Biochemist: The target is a TerB family tellurite resistance protein from a Saprospiraceae bacterium, possibly just one domain of it, and the binder is a 73-residue minibinder.

Target: MTQGFEALNDQEFGILKDAIAWITLIIANADGKIDERETEWAQKLTKIRSYNNPSFLNAFYEEVGKEFSDTLDGLMKNLPEDKNEATAMLSGKLEQVNAILPCLDNTVAYELYHSYKSFAKHVAKASGGFLGMMSISTEESLLMELPMIEPISIDEEE

Starting design: MTDKSKKRLAKLAYRAAKKEISGSGPDAEQQFLRHAPRFLKDYAERSGDSGDMTRDDRDDILFEALEAFEEAQ

Folding the sequences together gives this model.
């Protein structure tokens, strides 16, 4: 099992990996259409994060990158046409993370949770940019905070 | 961290990492991605930016460095 994720079985680890694709699509679909620009940026970001510290996140994103395109293609093929139904479906998938993150060491769970939020932010930036245009919608702003995932706090030493 | 600082570090990391690789295609990109984060860390420490650099800043910098690498290919 990948470093930092030894407490998980393959299904649980798979859910944490698939969450990256679910985040990509929930943000990309927020405007009612999915843009190749957003999925291409997401793929590049998984590569960049394979070399980002700490090492357990590098290993995590390396594993994500192996299946990322196939996972996205499968999800897009089955995504409901209705934007609200698609968002609800993806939110429901992301909620599965809530049962799994607490099983990890607190530092690993904390870093992964914030990595998820950072990933969502970068996908939202790709969808419209920041340069004074109406580039990030109100819905994207809400969804990129990943409200369906319970926040992870870092443990205090005492 | 300012956009100006991020662009400066991206250029530095790109230039340093490009010198460490040879060839082109997928192998060169993989080599670039292995080197660029290390050079970014080194340059940020030397310039005093490391304490001010968030993970989001690091992702922005490396993304820009990768874009520069891809344009040069």

How does it sit?

Structural biologist: Every structure and outcome here is a computed prediction, untested by experiment. The binder's third helix lies along helices of the target. Its Leu62, Phe63 and Leu66 gather around target Ile48, with Phe63 also reaching Trp41 and Lys44. Binder Asp56, Asp59, Asp60 and Glu70 pair with target Lys121, Arg49, Lys125 and Lys44, respectively. From the binder's second helix, Leu33 and Arg34 rest against target Tyr51, and Glu29 pairs with Lys47.

Biochemist: Call the best design so far the template. The first step makes two substitutions, Arg55 to Gln and Asp56 to Lys. Is predicted binding improved or set back?

Structural biologist: Neither; it performs on par, so the template stays. Binder Arg55 forms a salt bridge with target Glu111, while Asp56 hydrogen-bonds to Ser118, pairs with Lys121 and touches His122. The variant cannot be placed reliably, so its contacts are unknown and the tie says little about either position.

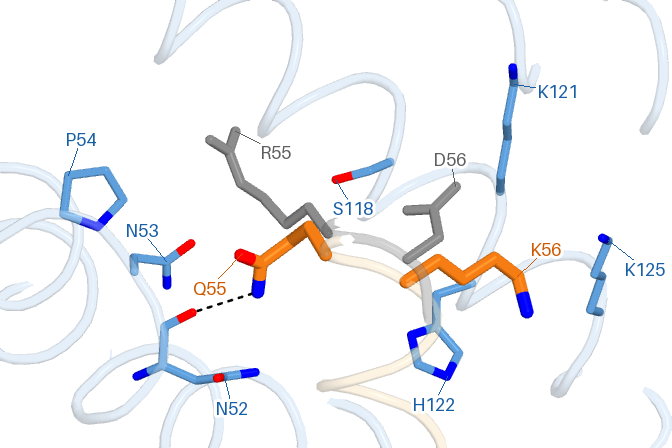
Arg55 to Gln and Asp56 to Lys near target Ser118, Lys121 and His122, with old side chains gray, new ones orange and target residues blue. In every panel, a dashed line is a polar contact in that particular model; the description keeps to bonds found in a majority of the models.

Biochemist: Judge Lys7 to Arg. Does predicted binding drop?

Structural biologist: No, it holds steady. Neither residue keeps a lasting contact with the target from this first-helix position, and the charge is unchanged. Lys7 stays.

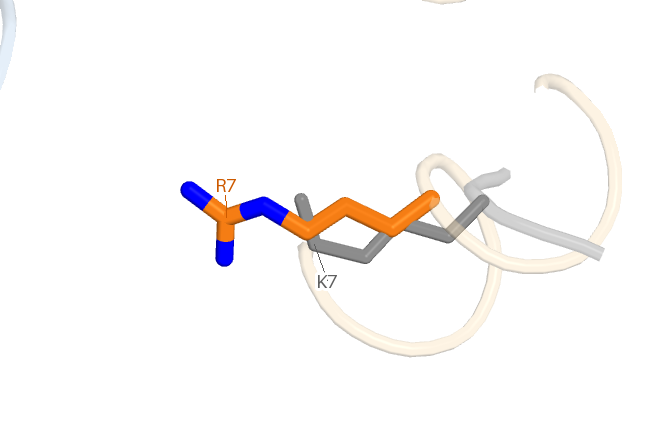
Lys7 to Arg, with no target residue close enough to draw.

Biochemist: Is Leu66 to Asp expected to make a weaker binder?

Structural biologist: Not weaker, just equivalent. Binder Leu66 leans against target Ile48, whereas aspartate forms a salt bridge with Lys44. The new charge pair may offset the lost hydrophobic contact. The template keeps leucine.

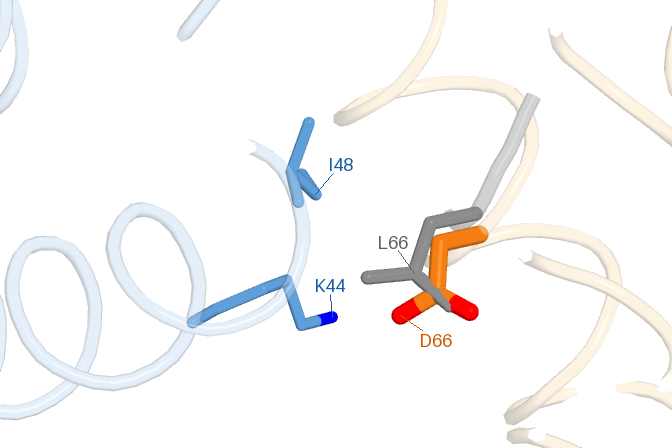
Leu66 to Asp beside target Lys44 and Ile48.

Biochemist: How would Gln30 to Arg, together with Asp60 to Glu, change the modelled interaction?

Structural biologist: They would strengthen it, and both enter the template. Binder residue 30 only grazes target Tyr51 either way. Glu60 keeps the salt bridge to target Lys125 and lies against His122, where Asp60 made a hydrogen bond. Binder Asp59 now hydrogen-bonds to that histidine. The visible changes surround position 60, but this step cannot divide the credit.

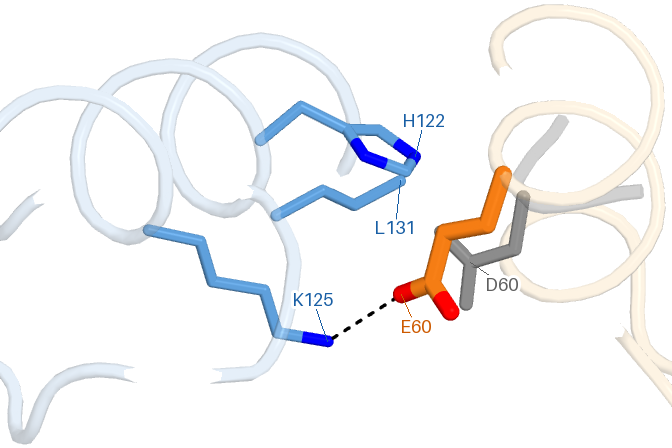
Asp60 to Glu beside target His122, Lys125 and Leu131.

Biochemist: Is predicted binding better after Arg55 to Lys, or not?

Structural biologist: Not better; about unchanged. Lysine preserves the salt bridge to target Glu111, so either positive side chain seems to serve, although binder Pro37 loses touch with target Asn52. Arg55 remains.

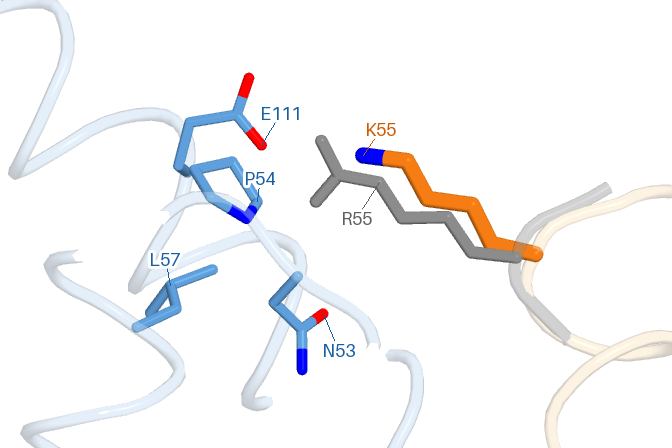
Arg55 to Lys near target Glu111, Asn53 and Pro54.

Biochemist: Is His35 to Lys a predicted improvement or a regression?

Structural biologist: An improvement, and Lys35 is carried forward. Neither residue at this second-helix position holds a contact with the target. Elsewhere, binder Leu33 gains contact with target Ile48, and binder Lys6 comes near the like-charged target Lys125. The helices may settle differently, but the contacts give no clear explanation.

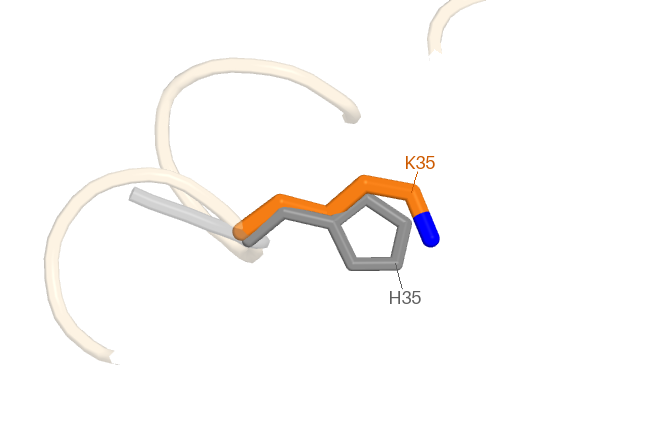
His35 to Lys, with no target residue within drawing range.

Biochemist: Take Asp56 to Glu. Does computed binding fall?

Structural biologist: Yes, sharply, so Asp56 stays. Glutamate still pairs with target Lys121, but merely touches Ser118, to which aspartate hydrogen-bonds. Binder Asp59 also loses its hydrogen bond to target His122. The extra methylene probably pushes the carboxylate out of register with these polar neighbors.

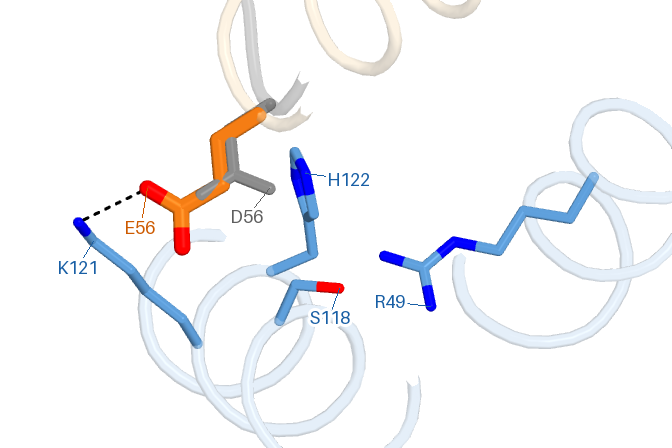
Asp56 to Glu among target Arg49, Ser118, Lys121 and His122.

Biochemist: Does Glu70 to Arg make a weaker binder in the predictions?

Structural biologist: Yes, a much weaker one, and it is dropped. Binder Glu70 lies against target Lys44 and forms a salt bridge with it. The variant has no dependable pose, but replacing that attraction with repulsion is a plausible cause.

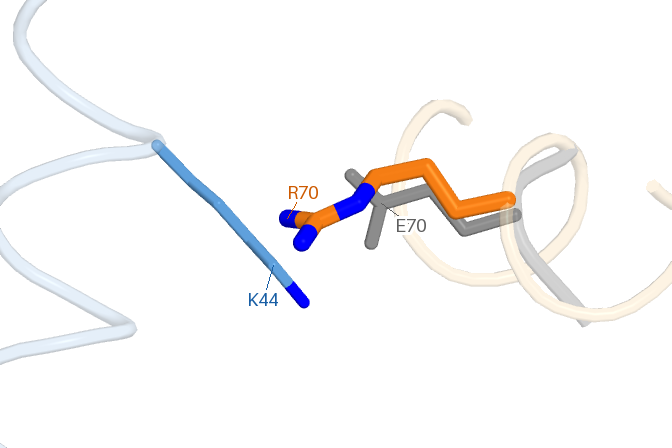
Glu70 to Arg near target Lys44, with the variant overlaid on the template's pose.

Biochemist: What would Glu67 to Asp do to the predicted interaction?

Structural biologist: It would weaken it, so Glu67 stays. In the template, this third-helix glutamate also forms a salt bridge with target Lys44. Aspartate keeps the bridge, so the contacts don't account for the decline. Its shorter reach or poorer helix propensity might contribute.

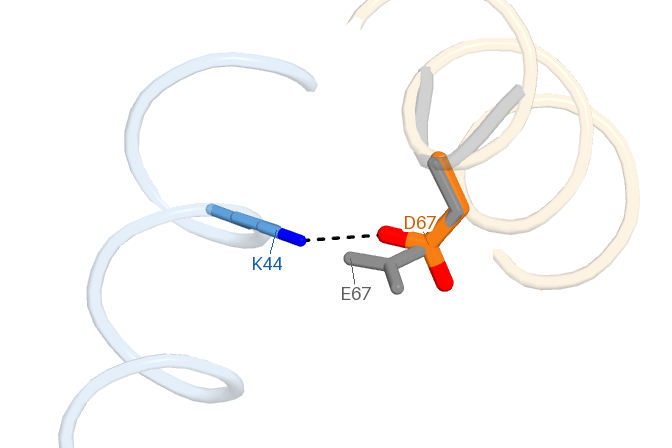
Glu67 to Asp beside target Lys44.

Biochemist: Is modelled binding better with Arg34 to Asp?

Structural biologist: No, it's far worse, and Arg34 is retained. That arginine lies against Tyr51 in a target loop, and its long chain and flat, positive tip suit an aromatic ring. A short acid probably cannot fill that role, though the variant's placement is too uncertain to confirm it.

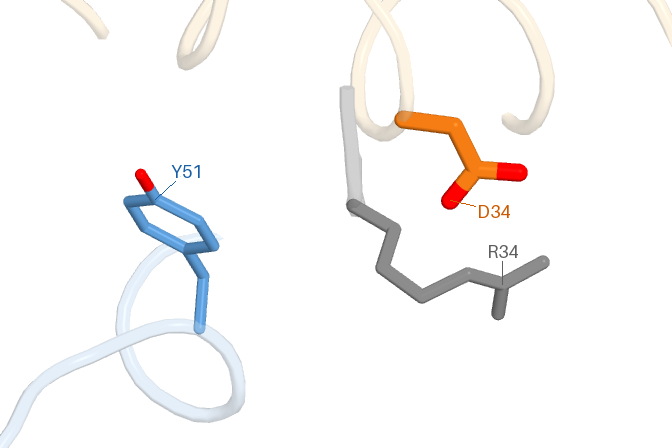
Arg34 to Asp beside target Tyr51.

Biochemist: Does Glu64 to Lys come out as a predicted gain or loss?

Structural biologist: Neither; it is on par, and Glu64 stays. Although it belongs to the third helix, binder position 64 has no persistent target contact with either charge. Binder Lys6 is no longer close to target Lys125, without apparent benefit.

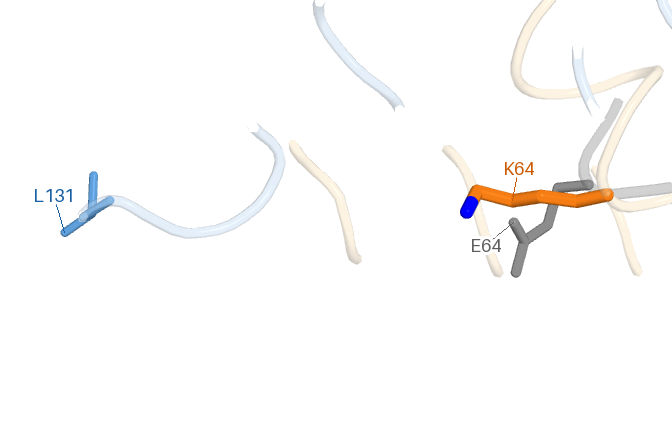
Glu64 to Lys near target Leu131.

Biochemist: Consider Glu60 to Asp, restoring the original residue. Does predicted binding drop?

Structural biologist: Yes, it drops, so Glu60 remains. Aspartate keeps the salt bridge to target Lys125 and regains its hydrogen bond to His122, while binder Asp59 loses its own bond to that histidine. Since Arg30 is still present, this isolates a benefit from glutamate, perhaps because its length arranges this polar cluster better.

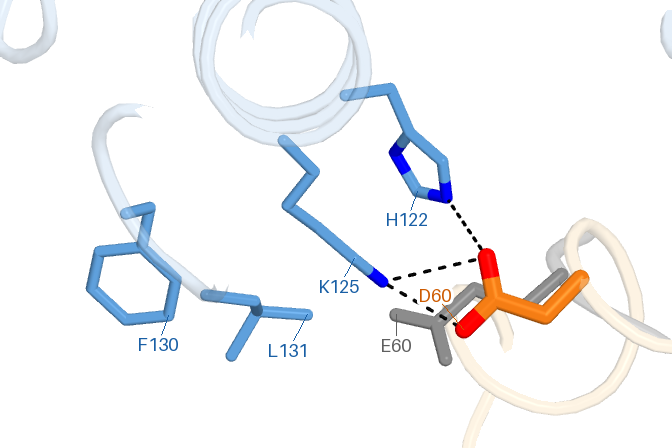
Glu60 to Asp near target His122, Lys125, Phe130 and Leu131.

Biochemist: Would Glu60 to Gln be expected to bind more weakly?

Structural biologist: Yes, more weakly, and the template is unchanged. Glutamine has glutamate's length without its charge. It loses the salt bridge to target Lys125 and only brushes Trp41 and His122. Together with the aspartate result, this suggests that both reach and negative charge matter.

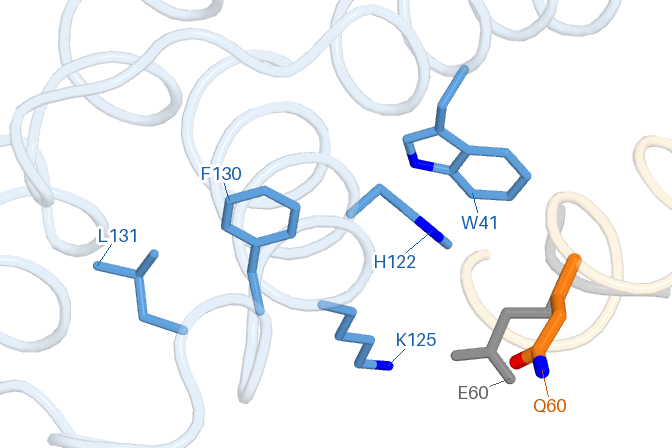
Glu60 to Gln near target Trp41, His122 and Lys125.

Biochemist: How would Arg55 to Leu alter the computed interaction?

Structural biologist: It would weaken it greatly, so Arg55 stays. Leucine gives up the salt bridge to target Glu111 and finds no stable partner, and binder Asp59 loses its hydrogen bond to target His122. Lysine's tolerance suggests that positive charge helps. Glutamine also tied earlier, but alongside another substitution and with an uncertain pose, so it is a poor test of that idea.

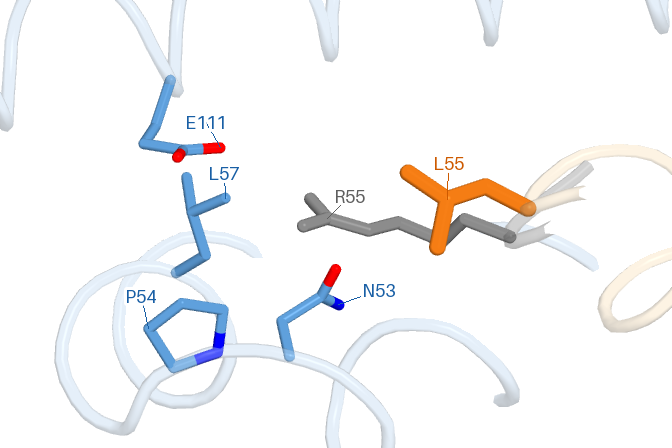
Arg55 to Leu near target Pro54, Leu57 and Glu111.

Biochemist: Is predicted binding better after Phe63 to Val, or not?

Structural biologist: Better, yes, and Val63 joins the template. Like phenylalanine, it sits against target Trp41 and Lys44, but it touches Leu45 in place of Ile48. Binder Glu29 now nestles against target Lys47, and binder Glu70 gains a salt bridge to that lysine. The hydrogen bond to target His122 passes from binder Asp59 to Asp56. A smaller hydrophobic side chain may let the helix seat more snugly.

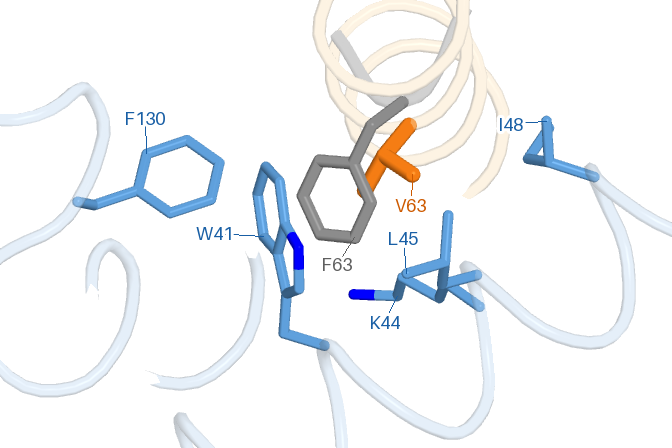
Phe63 to Val among target Trp41, Lys44, Leu45 and Ile48.

Biochemist: And Leu62 to Ala: improvement or regression in the predictions?

Structural biologist: A large regression, so Leu62 is kept. Alanine still touches target Ile48, but a methyl group presumably covers much less of it than leucine does. Binder Asp56 also loses its hydrogen bond to target His122. Trimming a side chain can evidently have opposite effects at neighboring positions.

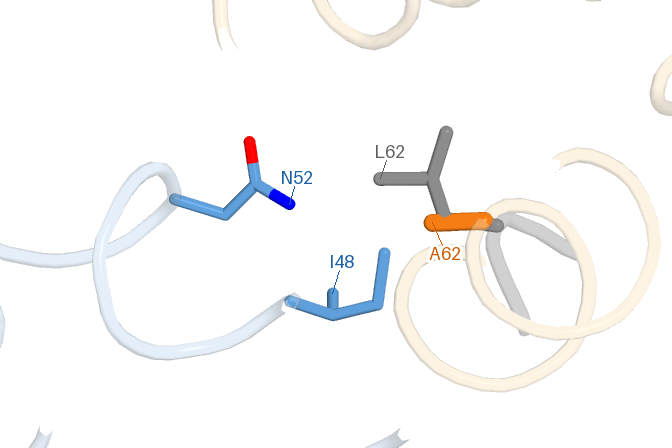
Leu62 to Ala beside target Ile48 and Asn52.

Biochemist: Judge Lys7 to Arg on this newer template. Does modelled binding decline?

Structural biologist: No, it holds steady again. Binder Lys7 now skims target Leu131, and arginine skims Phe130 instead. Such glancing contacts seem to count for little, and Lys7 stays.

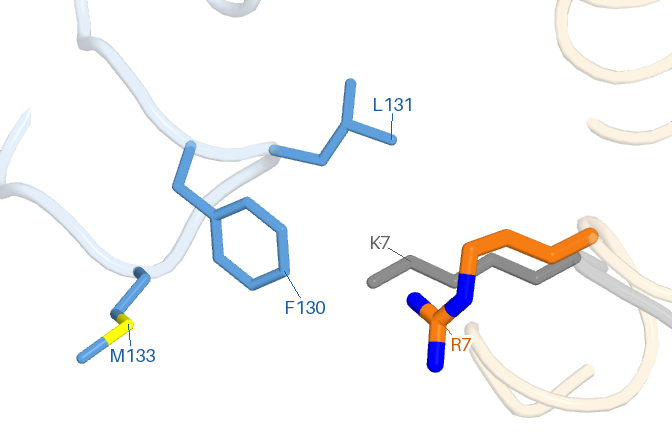
Lys7 to Arg near target Phe130, Leu131 and Met133.

Biochemist: Is Asp59 to Arg predicted to make a weaker binder?

Structural biologist: Yes, far weaker, and it is not kept. Binder Asp59 fits against target Leu45 and His122 and forms a salt bridge with Arg49. No trustworthy pose emerges for the variant, but arginine would likely crowd this spot and repel Arg49.

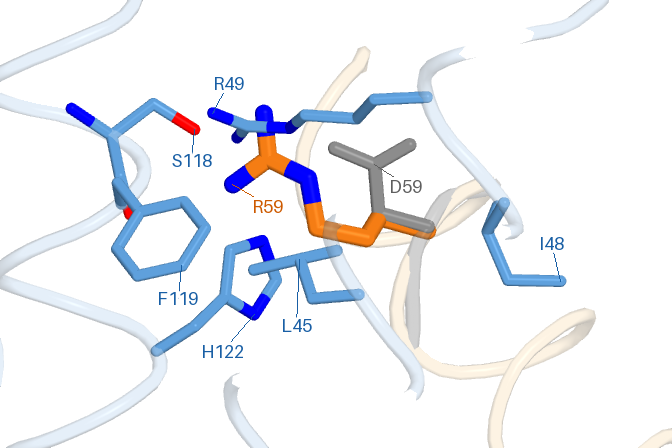
Asp59 to Arg near target Leu45, Arg49 and His122, with the variant overlaid on the template's pose.

Biochemist: Which design is best overall?

Structural biologist: The one carrying Gln30 to Arg, His35 to Lys, Asp60 to Glu and Phe63 to Val. It is predicted to bind far better than the starting design, and its interface is modelled with confidence.

Final design: MTDKSKKRLAKLAYRAAKKEISGSGPDAERQFLRKAPRFLKDYAERSGDSGDMTRDDRDEILVEALEAFEEAQ

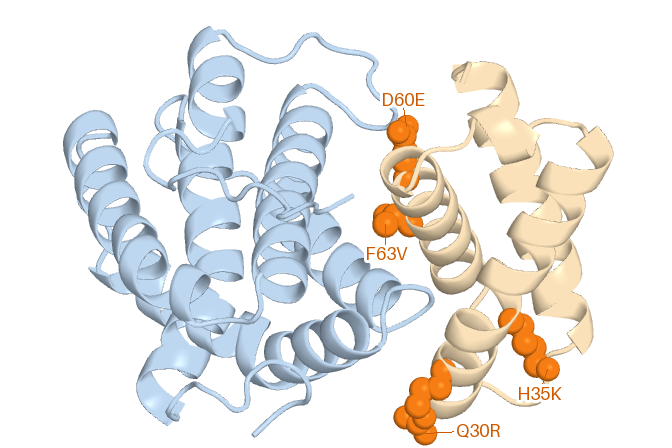
The final complex, with the target pale blue, the binder pale orange and side chains that differ from the start as orange spheres.

Biochemist: So what does this target want from a binder?

Structural biologist: The predictions favor a helix with a hydrophobic center flanked by acids. At the center, they favor binder Leu62 against target Ile48 and the compact Val63 against Trp41, Lys44 and Leu45. Binder position 66 accepts leucine and, on the starting design, aspartate.

The acids answer the target's positive residues: binder Asp59 faces Arg49, Glu60 faces Lys125, Glu67 faces Lys44, and Glu70 faces both Lys44 and Lys47. Length matters too, with glutamate preferred at 60 and 67 but aspartate at 56, where it hydrogen-bonds to target Ser118 and His122. Farther out, the predictions favor arginine or lysine at binder position 55 for target Glu111, and Arg34 against target Tyr51. Lysine is preferred to histidine at binder position 35 for unclear reasons, while positions 7 and 64 tolerate the changes tried.

They argue against reversing the charge at binder positions 34, 59 or 70, neutralizing 60, placing leucine at 55 or shrinking 62 to alanine. Even swapping one acid for the other can cost predicted binding while the salt bridge survives.